# Replacements in an antibody Fv against a heavy-metal-associated domain

The starting design was an antibody Fv seated against a helix and neighbouring loops of a heavy-metal-associated domain-containing protein from Sphingomonadaceae. Nothing here was measured: all structures and outcomes were predicted.

Target sequence: MMSRSIEGSTQSEETLSTMENGMETLDANMLLFSVKGMTCGSCAAHIERAVREVPGVVDVSVDRPTNQVRIKTSSDTGQADIFVRAIALAGYVAKRVAP

Starting design: VH: QVQLVQSGAEVKKPGSSVKVSCKASGGTFSRHYLGWVRQAPGQGLEWVGSVFLTNGRTNYARKFQGRVTITADKSSNIAYMELTSLRFEDTAVYYCARMPLVLKKLKGSSPEDYEDVWGQGTTVTVSS VL: QSALTQPPSASGSPGQSVTISCTGTYNDDGNGMIVSWYQQHAGKVPKLMIFEVTERSSGVPDRFSGSKSGNTASLTVSGLQAEDEADYYCSSLDLDTLRYVFGGGTKLTVL

The two are predicted to dock like this:
């Protein structure tokens, strides 16, 4: 099953497309970091603002309970260290979480 | 365009405290990591600590932990370094400087964000 | 890393190349060693020459170059000139702690 058209009688494209597109190709555009020092209510906003200053950021999600930051980029360059440094500029320590 | 101007020389007795100021003018200094670096006579450079001007977070060299306090007043663009329990070996020139934690590719960055900036230094002499 | 080791001195004649080393312990768990190089003439404030291992600061001529291999960063000064005579310090930022450390400095003499 290759597409979202699974609800269609010919062939659903949605299920296959979601599985194929969600497997690996966009993983280079999705980065996950563990961030130390997220102890305050405003920490998430500070980190999100710092990350969004990096060109090519599409989405940022900060999960305070897990101390994790998920970043989606428009490019698959996979340069994780720019985000570590951007988060450092906000005063926080980040490490990339290995898949 | 950003300039750092420090307070004047200080002569202090052992066991006392000193507070050195560093005033920033021109430009958007708040995006940077302001550091204090000292140099004893005839010696090399030694990092004391730094502060992020955006949120006031500080980091100190282990050697100075417990004796140094670095603060910043955003409204006046002045940072301070206070060193307590002074010893003869604290005699040095104390510089404030932009620490090189700058990313070339950030949005809204300008050539000024990459310029090296040092204060003129403040001589602190600890003697009896 | 808590210490950076530099040679205490280096020398060269005008027009030659000189390389100054800076050796420390590299932390490899996703936080790279960020190395900077500073020049200090006698009686003057330090001047940032190189940041982020290889990037020249504004106004620094391209005869100054930085590199890194393993735990050793290097500053190379090519086309040595008399005004290059100064003290040179490396520094590194530890991204795990956001702390800096300086090397002990290298006195460069132009013969």
């Amino acid at each position: 099953m290759m597409s979202r058209s699974i609800e269609g009688s010919t062939q659903s494209e949605e299920t296959l497309s979601t599985m194929e597109n969600g497997m690996e190709t966009l993983d280079a555009n999705m980065l996950l970091f563990s961030v130390k020092g997220m102890t305050c209510g405003s920490c998430a906003a500070h980190i999100e603002r710092a990350v969004r200053e990096v060109p090519g950021v599409v989405d940022v999600s900060v999960d305070r309970p897990t101390n994790q930051v998920r970043i989606k980029t428009s490019s698959d360059t996979g340069q994780a260290d720019i985000f570590v440094r951007a988060i450092a500029l906000a005063g926080y320590v980040a490490k990339r979480v290995a898949p | 365009q950003v300039q750092l101007v420090q307070s004047g020389a200080e002569v202090k007795k052992p066991g006392s405290s000193v507070k050195v100021s560093c005033k920033a003018s021109g430009g958007t200094f708040s995006r940077h990591y302001l550091g204090w670096v000292r140099q004893a006579p005839g010696q090399g450079l030694e990092w004391v600590g730094s502060v992020f001007l955006t949120n006031g977070r500080t980091n100190y060299a282990r050697k100075f932990q417990g004796r140094v306090t670095i603060t910043a007043d955003k409204s006046s663009n002045i940072a301070y370094m206070e060193l307590t329990s002074l010893r003869f070996e604290d005699t040095a020139v104390y510089y404030c400087a932009r620490m090189p934690l700058v990313l070339k590719k950030l949005k809204g960055s300008s050539p000024e964000d990459y310029e090296d900036v040092w204060g003129q230094g403040t001589t602190v002499t600890v003697s009896s | 890393q808590s210490a950076l080791t530099q040679p205490p001195s280096a020398s060269g004649s005008p027009g030659q190349s000189v390389t100054i080393s800076c050796t420390g312990t590299y932390n490899d768990d996703g936080n790279g060693m960020i190395v900077s190089w500073y020049q200090q003439h006698a009686g003057k404030v330090p001047k940032l020459m190189i940041f982020e291992v290889t990037e020249r600061s504004s106004g620094v001529p391209d005869r100054f170059s930085g590199s890194k291999s393993g735990n050793t960063a290097s500053l190379t000064v090519s086309g040595l000139q008399a005004e290059d005579e100064a003290d040179y310090y490396c520094s590194s930022l530890d991204l795990d702690t956001l702390r800096y450390v300086f090397g002990g400095g290298t006195k460069l003499t132009v013969l």

Numbering runs sequentially along each chain, without an antibody numbering scheme. Antibody residues are labelled heavy or light.

Heavy Phe52, Leu101 and Leu103 gathered around target Leu89, while heavy Asn55, heavy Arg57 and light Leu98 met the helix end and following loop, target Ala90 to Val93. Salt bridges joined heavy Arg31 to target Glu53, light Glu52 to target Arg85, and light Asp96 to target Lys95. Each trial was compared with the parent sequence, the best design so far.

## Trial 1: heavy Asn55→His

Heavy Asn55, in CDR-H2, hydrogen-bonded to the backbone of target Ala90. Its replacement ranked higher and became the parent sequence. Histidine kept the bond and also lay against target Gly91 and Tyr92, so the gain may have come from added packing around an existing polar contact.

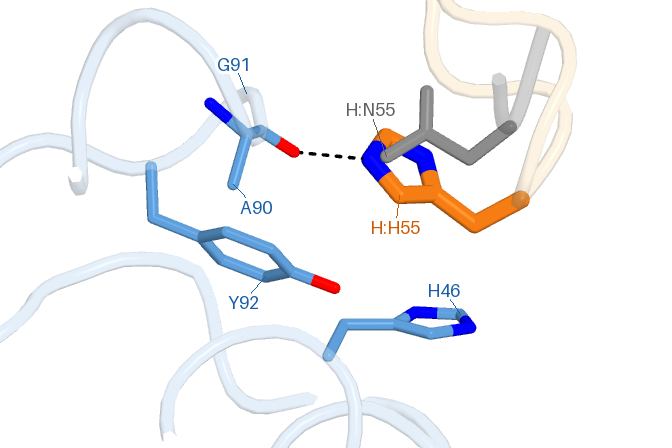
Heavy Asn55→His beside target His46, Ala90, Gly91 and Tyr92, with the old side chain gray, the new one orange and target residues blue. Dashes in these pictures mark polar contacts in a single prediction; the discussion ignores those that don't recur across predictions.

## Trial 2: heavy Arg57→Glu + light Glu52→Thr + light Leu98→Ile

Heavy Arg57 hydrogen-bonded to the target backbone at Gly37 and Gly91, light Glu52 paired with target Arg85, and light Leu98 covered target Ala88 and Gly91 to Val93. The variant ranked lower and was dropped.

The antibody sat differently: heavy Glu57 met target Cys40, light Ile98 met target Gly37, and light Thr52 had no stable partner. Losing several anchors together probably undid the original arrangement.

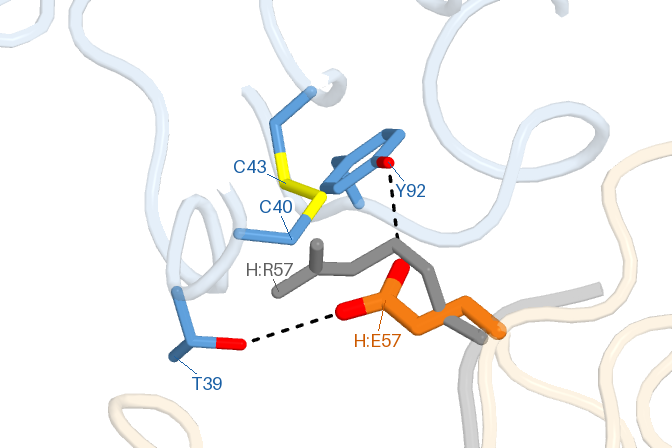
Heavy Arg57→Glu near target Thr39, Cys40, Cys43 and Tyr92, with the old antibody overlaid on the new pose.

## Trial 3: light Asn31→Trp + light Leu95→Asp

Light Asn31 in CDR-L1 and light Leu95 in CDR-L3 both touched target Val84. This pair ranked far lower and was discarded. No reliable placement emerged. A bulky indole might have crowded the valine, or a carboxylate might have been costly to bury beside it.

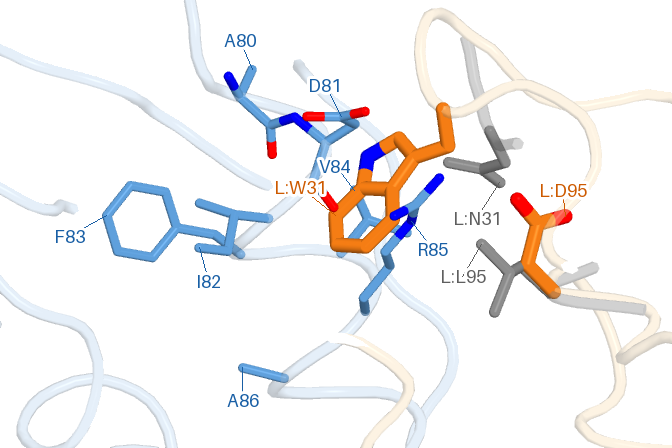
Light Asn31→Trp + light Leu95→Asp, overlaid on the earlier pose beside target Ala80 to Ala86.

## Trial 4: heavy Leu103→Gly + heavy Lys105→Trp

In CDR-H3, heavy Leu103 rested on target Arg85, Ala86 and Leu89, while heavy Lys105 grazed target Pro55. The design ranked about the same, so the parent sequence stayed. Glycine lost those contacts, but tryptophan spread over target Val54, Ile82, Arg85 and Ala86, plausibly compensating for the missing leucine.

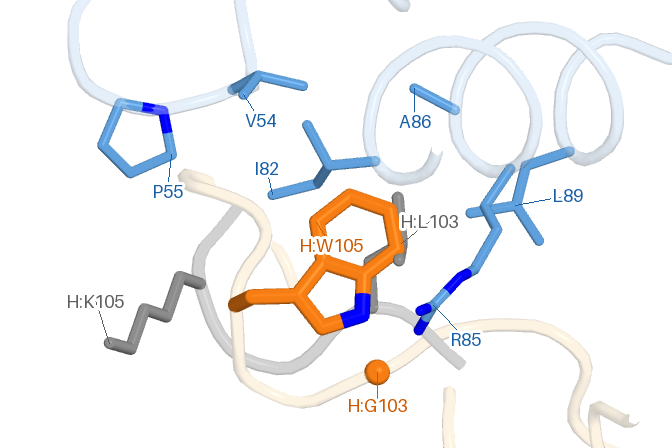
Heavy Leu103→Gly + heavy Lys105→Trp with target Val54, Ile82, Arg85, Ala86 and Leu89.

## Trial 5: heavy Phe52→Gly + heavy Arg57→Ser + heavy Leu106→Phe

Heavy Phe52 covered target Leu89 to Gly91, heavy Arg57 bonded to the target backbone, and heavy Leu106 touched target Glu53. Ranking far lower, the combination was rejected. It could not be placed with confidence. Removing the ring at the helix end may have left a gap, although the other replacements could have contributed.

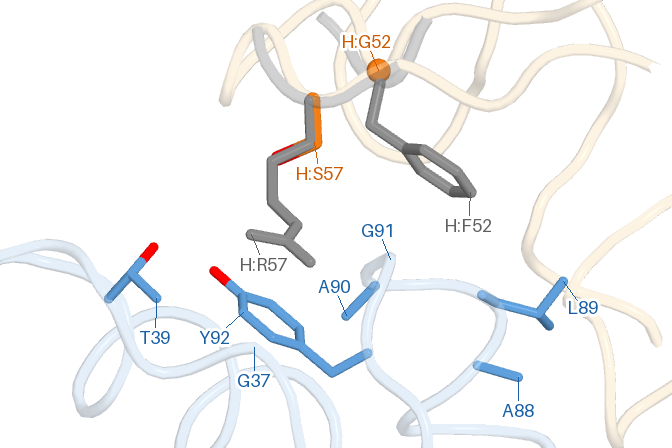
Heavy Phe52→Gly + heavy Arg57→Ser, overlaid on the earlier pose near target Gly37 and Ala88 to Tyr92.

## Trial 6: heavy Arg57→Gly + heavy Leu101→Phe + heavy Leu103→Phe

Both heavy-chain leucines touched target Leu89, and heavy Arg57 reached target Gly37, Gly91 and Tyr92. The result ranked roughly level and was not kept.

The antibody shifted. Heavy Phe101 covered target Arg85, Ala88 and Leu89, heavy Phe103 touched only target Arg85, and glycine made no lasting contact. Heavy His55 moved its hydrogen bond to target Ala88. Gains and losses apparently balanced.

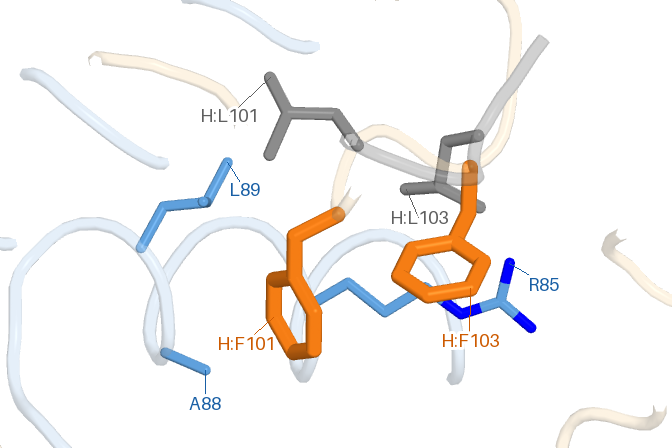
Heavy Leu101→Phe + heavy Leu103→Phe near target Arg85, Ala88 and Leu89, with the old antibody overlaid on the new pose.

## Trial 7: heavy Thr54→Tyr + light Leu98→Trp

Heavy Thr54 brushed target His46, while light Leu98 nestled among target Ala88, Gly91, Tyr92 and Val93. These replacements ranked far lower and were dropped. With no dependable structure, the cause was uncertain, but a site that fitted leucine may have lacked room for tryptophan.

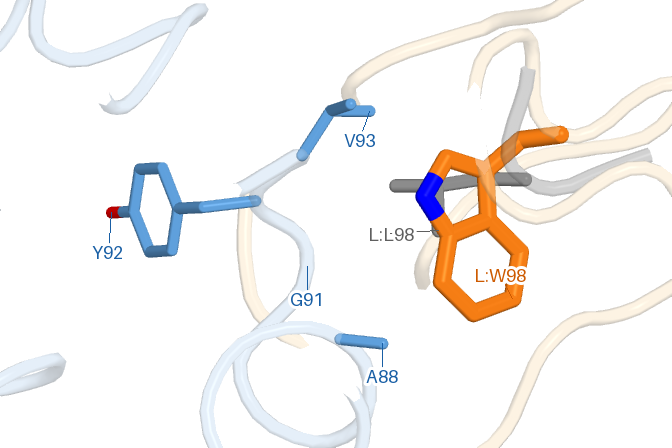
Light Leu98→Trp with target Ala88, Gly91, Tyr92 and Val93.

## Trial 8: heavy Arg57→Asn

Heavy Arg57, hydrogen-bonded to target Gly37 and Gly91, was now replaced alone. The ranking hardly moved, and the parent sequence stood. Asparagine only skimmed those loops, while heavy Leu101 regained target Ala88. The arginine's bonds therefore seemed dispensable, suggesting that their loss alone had not caused the earlier drops.

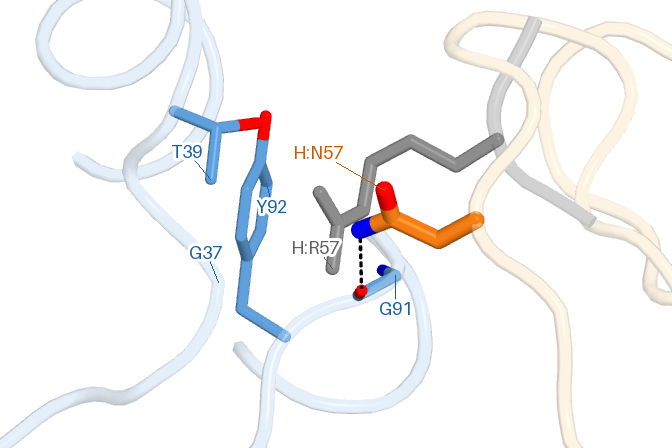
Heavy Arg57→Asn with target Gly37, Thr39, Gly91 and Tyr92.

## Trial 9: light Ser57→Ala

Light Ser57, in CDR-L2, had no consistent contact with the target. Alanine ranked about equally and was not adopted. It made no contact either, so the hydroxyl probably mattered little.

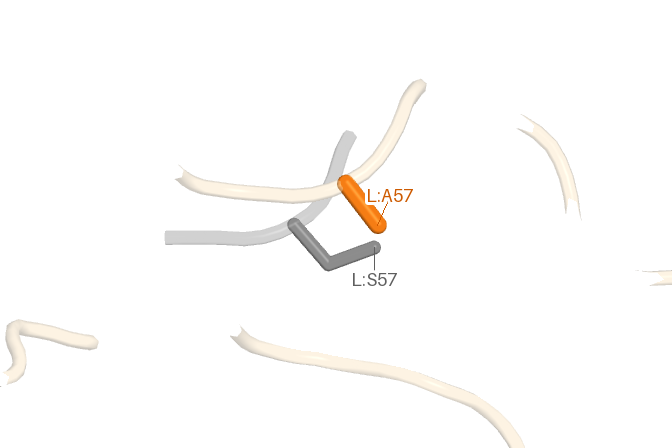
Light Ser57→Ala, with no target residue near enough to draw.

## Trial 10: heavy Arg57→Asp + light Asp96→Glu

Heavy Arg57 bonded to the target backbone, and light Asp96 paired with target Lys95. Together the replacements ranked lower and were set aside.

Heavy Asp57 lost contact, and light Glu96 only brushed target Val93 and Lys95. Both acids tried at heavy position 57 had accompanied a drop, unlike neutral asparagine, so negative charge may have been unwelcome near the backbone carbonyls. Neither acid was tested alone.

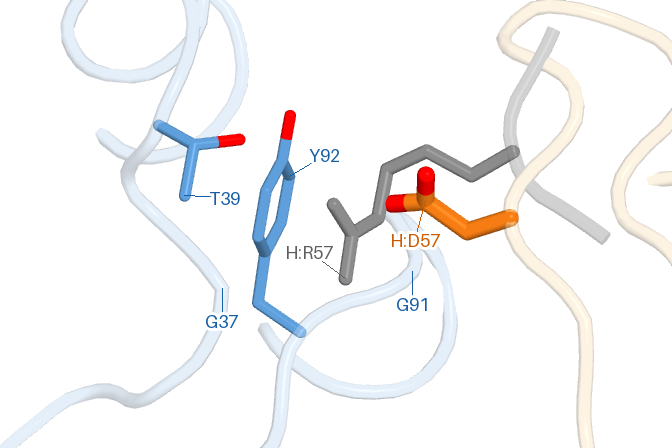
Heavy Arg57→Asp with target Gly37, Thr39, Gly91 and Tyr92.

## Trial 11: heavy His55→Thr + light Leu95→Val

Heavy His55 bonded to target Ala90, and light Leu95 touched target Val84. The variant ranked on a par with the parent sequence, which remained.

Threonine kept the bond and met target His46, while valine touched target Val84 and Ala88. A small hydroxyl side chain thus seemed adequate at heavy position 55. The salt bridge to target Lys95 disappeared without an evident net cost.

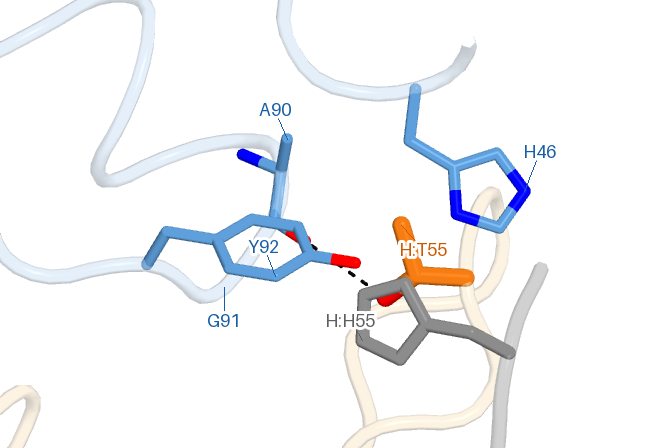
Heavy His55→Thr with target His46, Ala90, Gly91 and Tyr92.

## Trial 12: heavy Thr54→Gln + heavy Leu103→Ile + light Glu52→Arg

Heavy Thr54 grazed target His46, heavy Leu103 lay along the target helix, and light Glu52 paired with target Arg85. This set ranked lower and was abandoned. Its placement was unreliable. Charge reversal would have turned a salt bridge into repulsion between arginines, a plausible cause that this trial did not isolate.

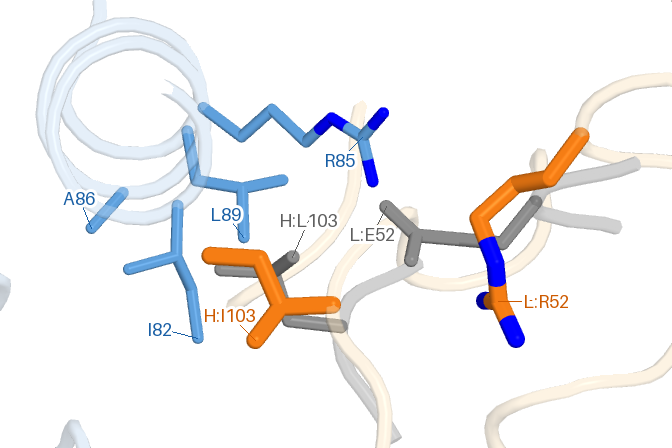
Heavy Leu103→Ile + light Glu52→Arg with target Ile82, Arg85, Ala86 and Leu89.

## Trial 13: heavy His55→Ser + heavy Tyr114→Leu + light Thr54→Ser

Of these residues, only heavy His55 steadily touched the target, at Ala90 to Tyr92. The combination ranked higher, and all three replacements were carried forward.

Serine preserved the backbone bond and met target His46. Heavy His32 gained packing against target Leu89, as did heavy Arg57 against target Gly91. The smaller side chain may have let the loops settle, though the other two replacements could have helped indirectly.

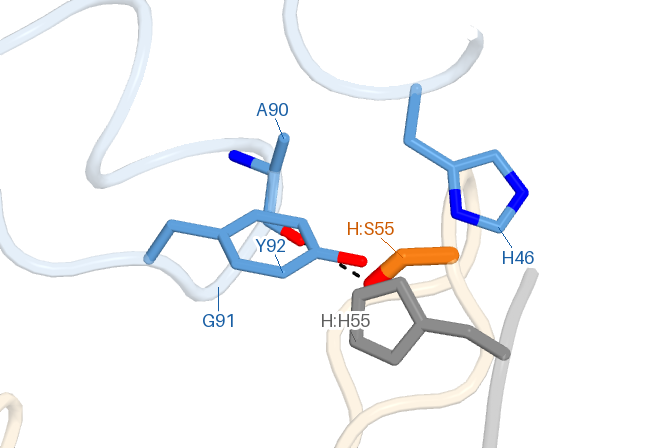
Heavy His55→Ser with target His46, Ala90, Gly91 and Tyr92.

## Trial 14: heavy Phe52→Leu + heavy Ser55→His + heavy Leu103→Ser

Heavy Phe52 spanned target Leu89 to Gly91, heavy Ser55 met target His46 and Ala90, and heavy Leu103 touched target Ile82 and Arg85. The design ranked far lower and was discarded.

Leucine reached only target Ala90, serine reached only target Ile82, and heavy positions 55 and 57 lost their backbone bonds. Histidine had been tolerated before, as had removal of heavy Leu103, making the missing phenylalanine the likeliest cause.

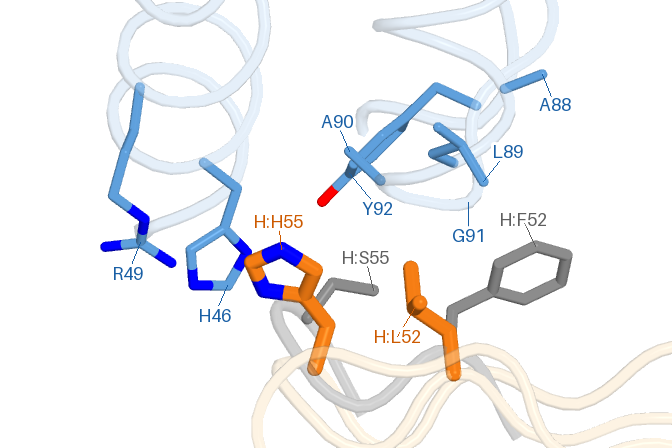
Heavy Phe52→Leu + heavy Ser55→His with target His46, Arg49 and Ala88 to Tyr92.

## Trial 15: heavy Tyr33→Pro + heavy Met99→Phe

Neither heavy Tyr33 in CDR-H1 nor heavy Met99 in CDR-H3 had a stable target contact. The pair ranked higher and entered the parent sequence.

Proline merely grazed target Leu89, and phenylalanine stayed off the target, so their own contacts did not explain the gain. However, heavy Arg31 now leaned on target Leu89, heavy Thr54 bonded to that residue's backbone, and heavy Ser55 packed against target Ala90. The replacements may have reshaped the loops.

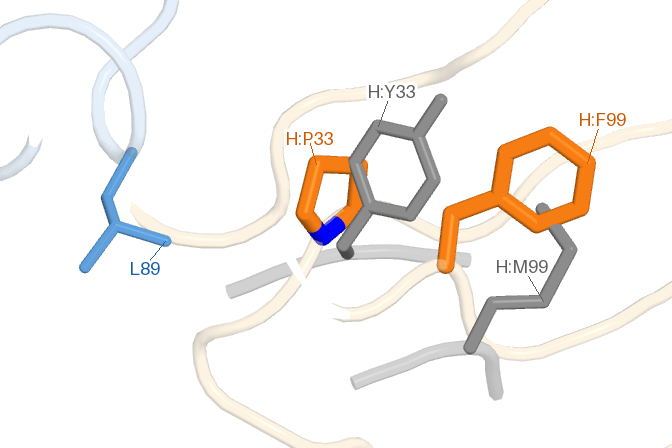
Heavy Tyr33→Pro + heavy Met99→Phe with target Leu89.

## Trial 16: heavy Thr54→Arg

Heavy Thr54 hydrogen-bonded to the backbone of target Leu89. Arginine ranked much the same and was not retained. It traded that bond for a salt bridge with target Glu53 but also approached target Arg49, whose like charge may have helped cancel the benefit.

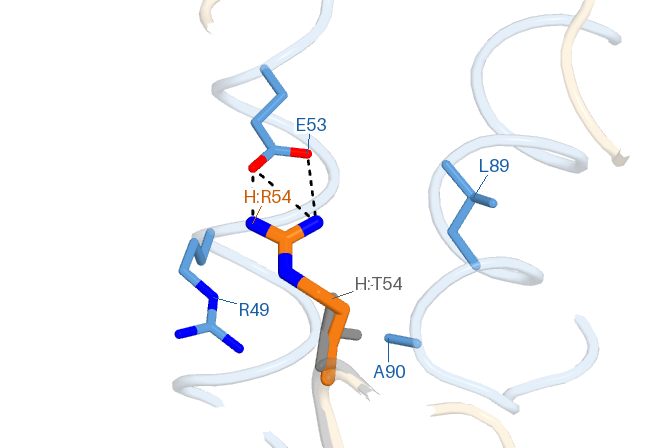
Heavy Thr54→Arg with target Arg49, Glu53, Leu89 and Ala90.

## Trial 17: heavy Ser55→Leu + heavy Arg57→Lys + light Thr97→Asp

Heavy Ser55 and Arg57 bonded to target Ala90 and Gly91 respectively, while light Thr97 skimmed target Val93. The variant ranked lower, leaving the parent sequence unchanged.

Leucine touched target His46 and Tyr92, lysine touched target Gly91, and aspartate remained peripheral. Both backbone bonds vanished. The loss at heavy position 55 probably mattered more, since every tolerated side chain there could hydrogen-bond.

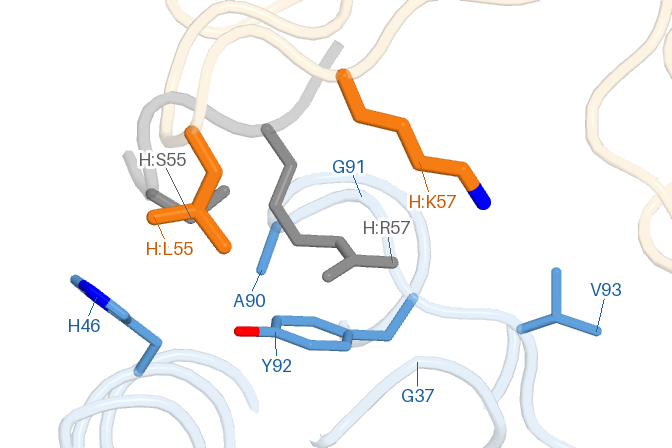
Heavy Ser55→Leu + heavy Arg57→Lys with target Gly37, His46 and Ala90 to Val93.

## The final design

The best design came from trial 15 and ranked far higher than the start, with moderate confidence in its predicted interface. It carried heavy Tyr33→Pro + heavy Asn55→Ser + heavy Met99→Phe + heavy Tyr114→Leu + light Thr54→Ser.

Final sequence: VH: QVQLVQSGAEVKKPGSSVKVSCKASGGTFSRHPLGWVRQAPGQGLEWVGSVFLTSGRTNYARKFQGRVTITADKSSNIAYMELTSLRFEDTAVYYCARFPLVLKKLKGSSPEDLEDVWGQGTTVTVSS VL: QSALTQPPSASGSPGQSVTISCTGTYNDDGNGMIVSWYQQHAGKVPKLMIFEVSERSSGVPDRFSGSKSGNTASLTVSGLQAEDEADYYCSSLDLDTLRYVFGGGTKLTVL

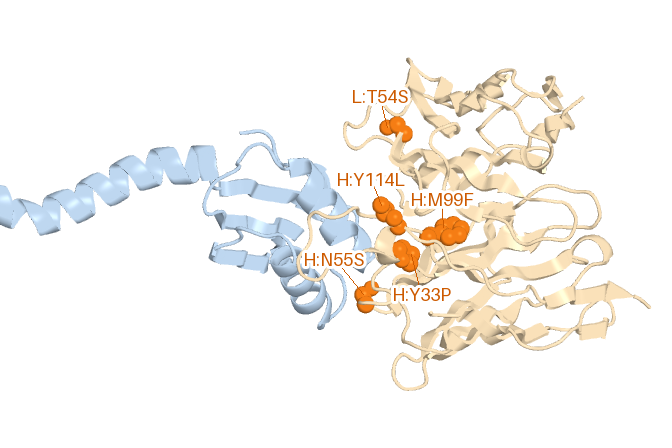
The final complex, with the target pale blue, the antibody pale orange and side chains differing from the start as orange spheres.

## What this target wanted

The predictions favored hydrophobic cover over target Ala88 to Val93: an aromatic ring at heavy position 52, a nonpolar side chain at heavy 101, and leucine at light 98. Around that patch, they favored a small hydrogen-bond donor at heavy 55 for the backbone of target Ala90, an acid at light 52 facing target Arg85, and heavy Pro33 with Phe99 as apparent loop support. Heavy Arg31 and Lys107 held target Glu53 but were never varied.

Lower-ranking designs removed the ring at heavy 52, put leucine at heavy 55 or an acid at heavy 57, lost the acid at light 52, or introduced tryptophan at light 31 or 98 or aspartate at light 95. Each came with other replacements, so the predictions argued only tentatively for avoiding any one of them.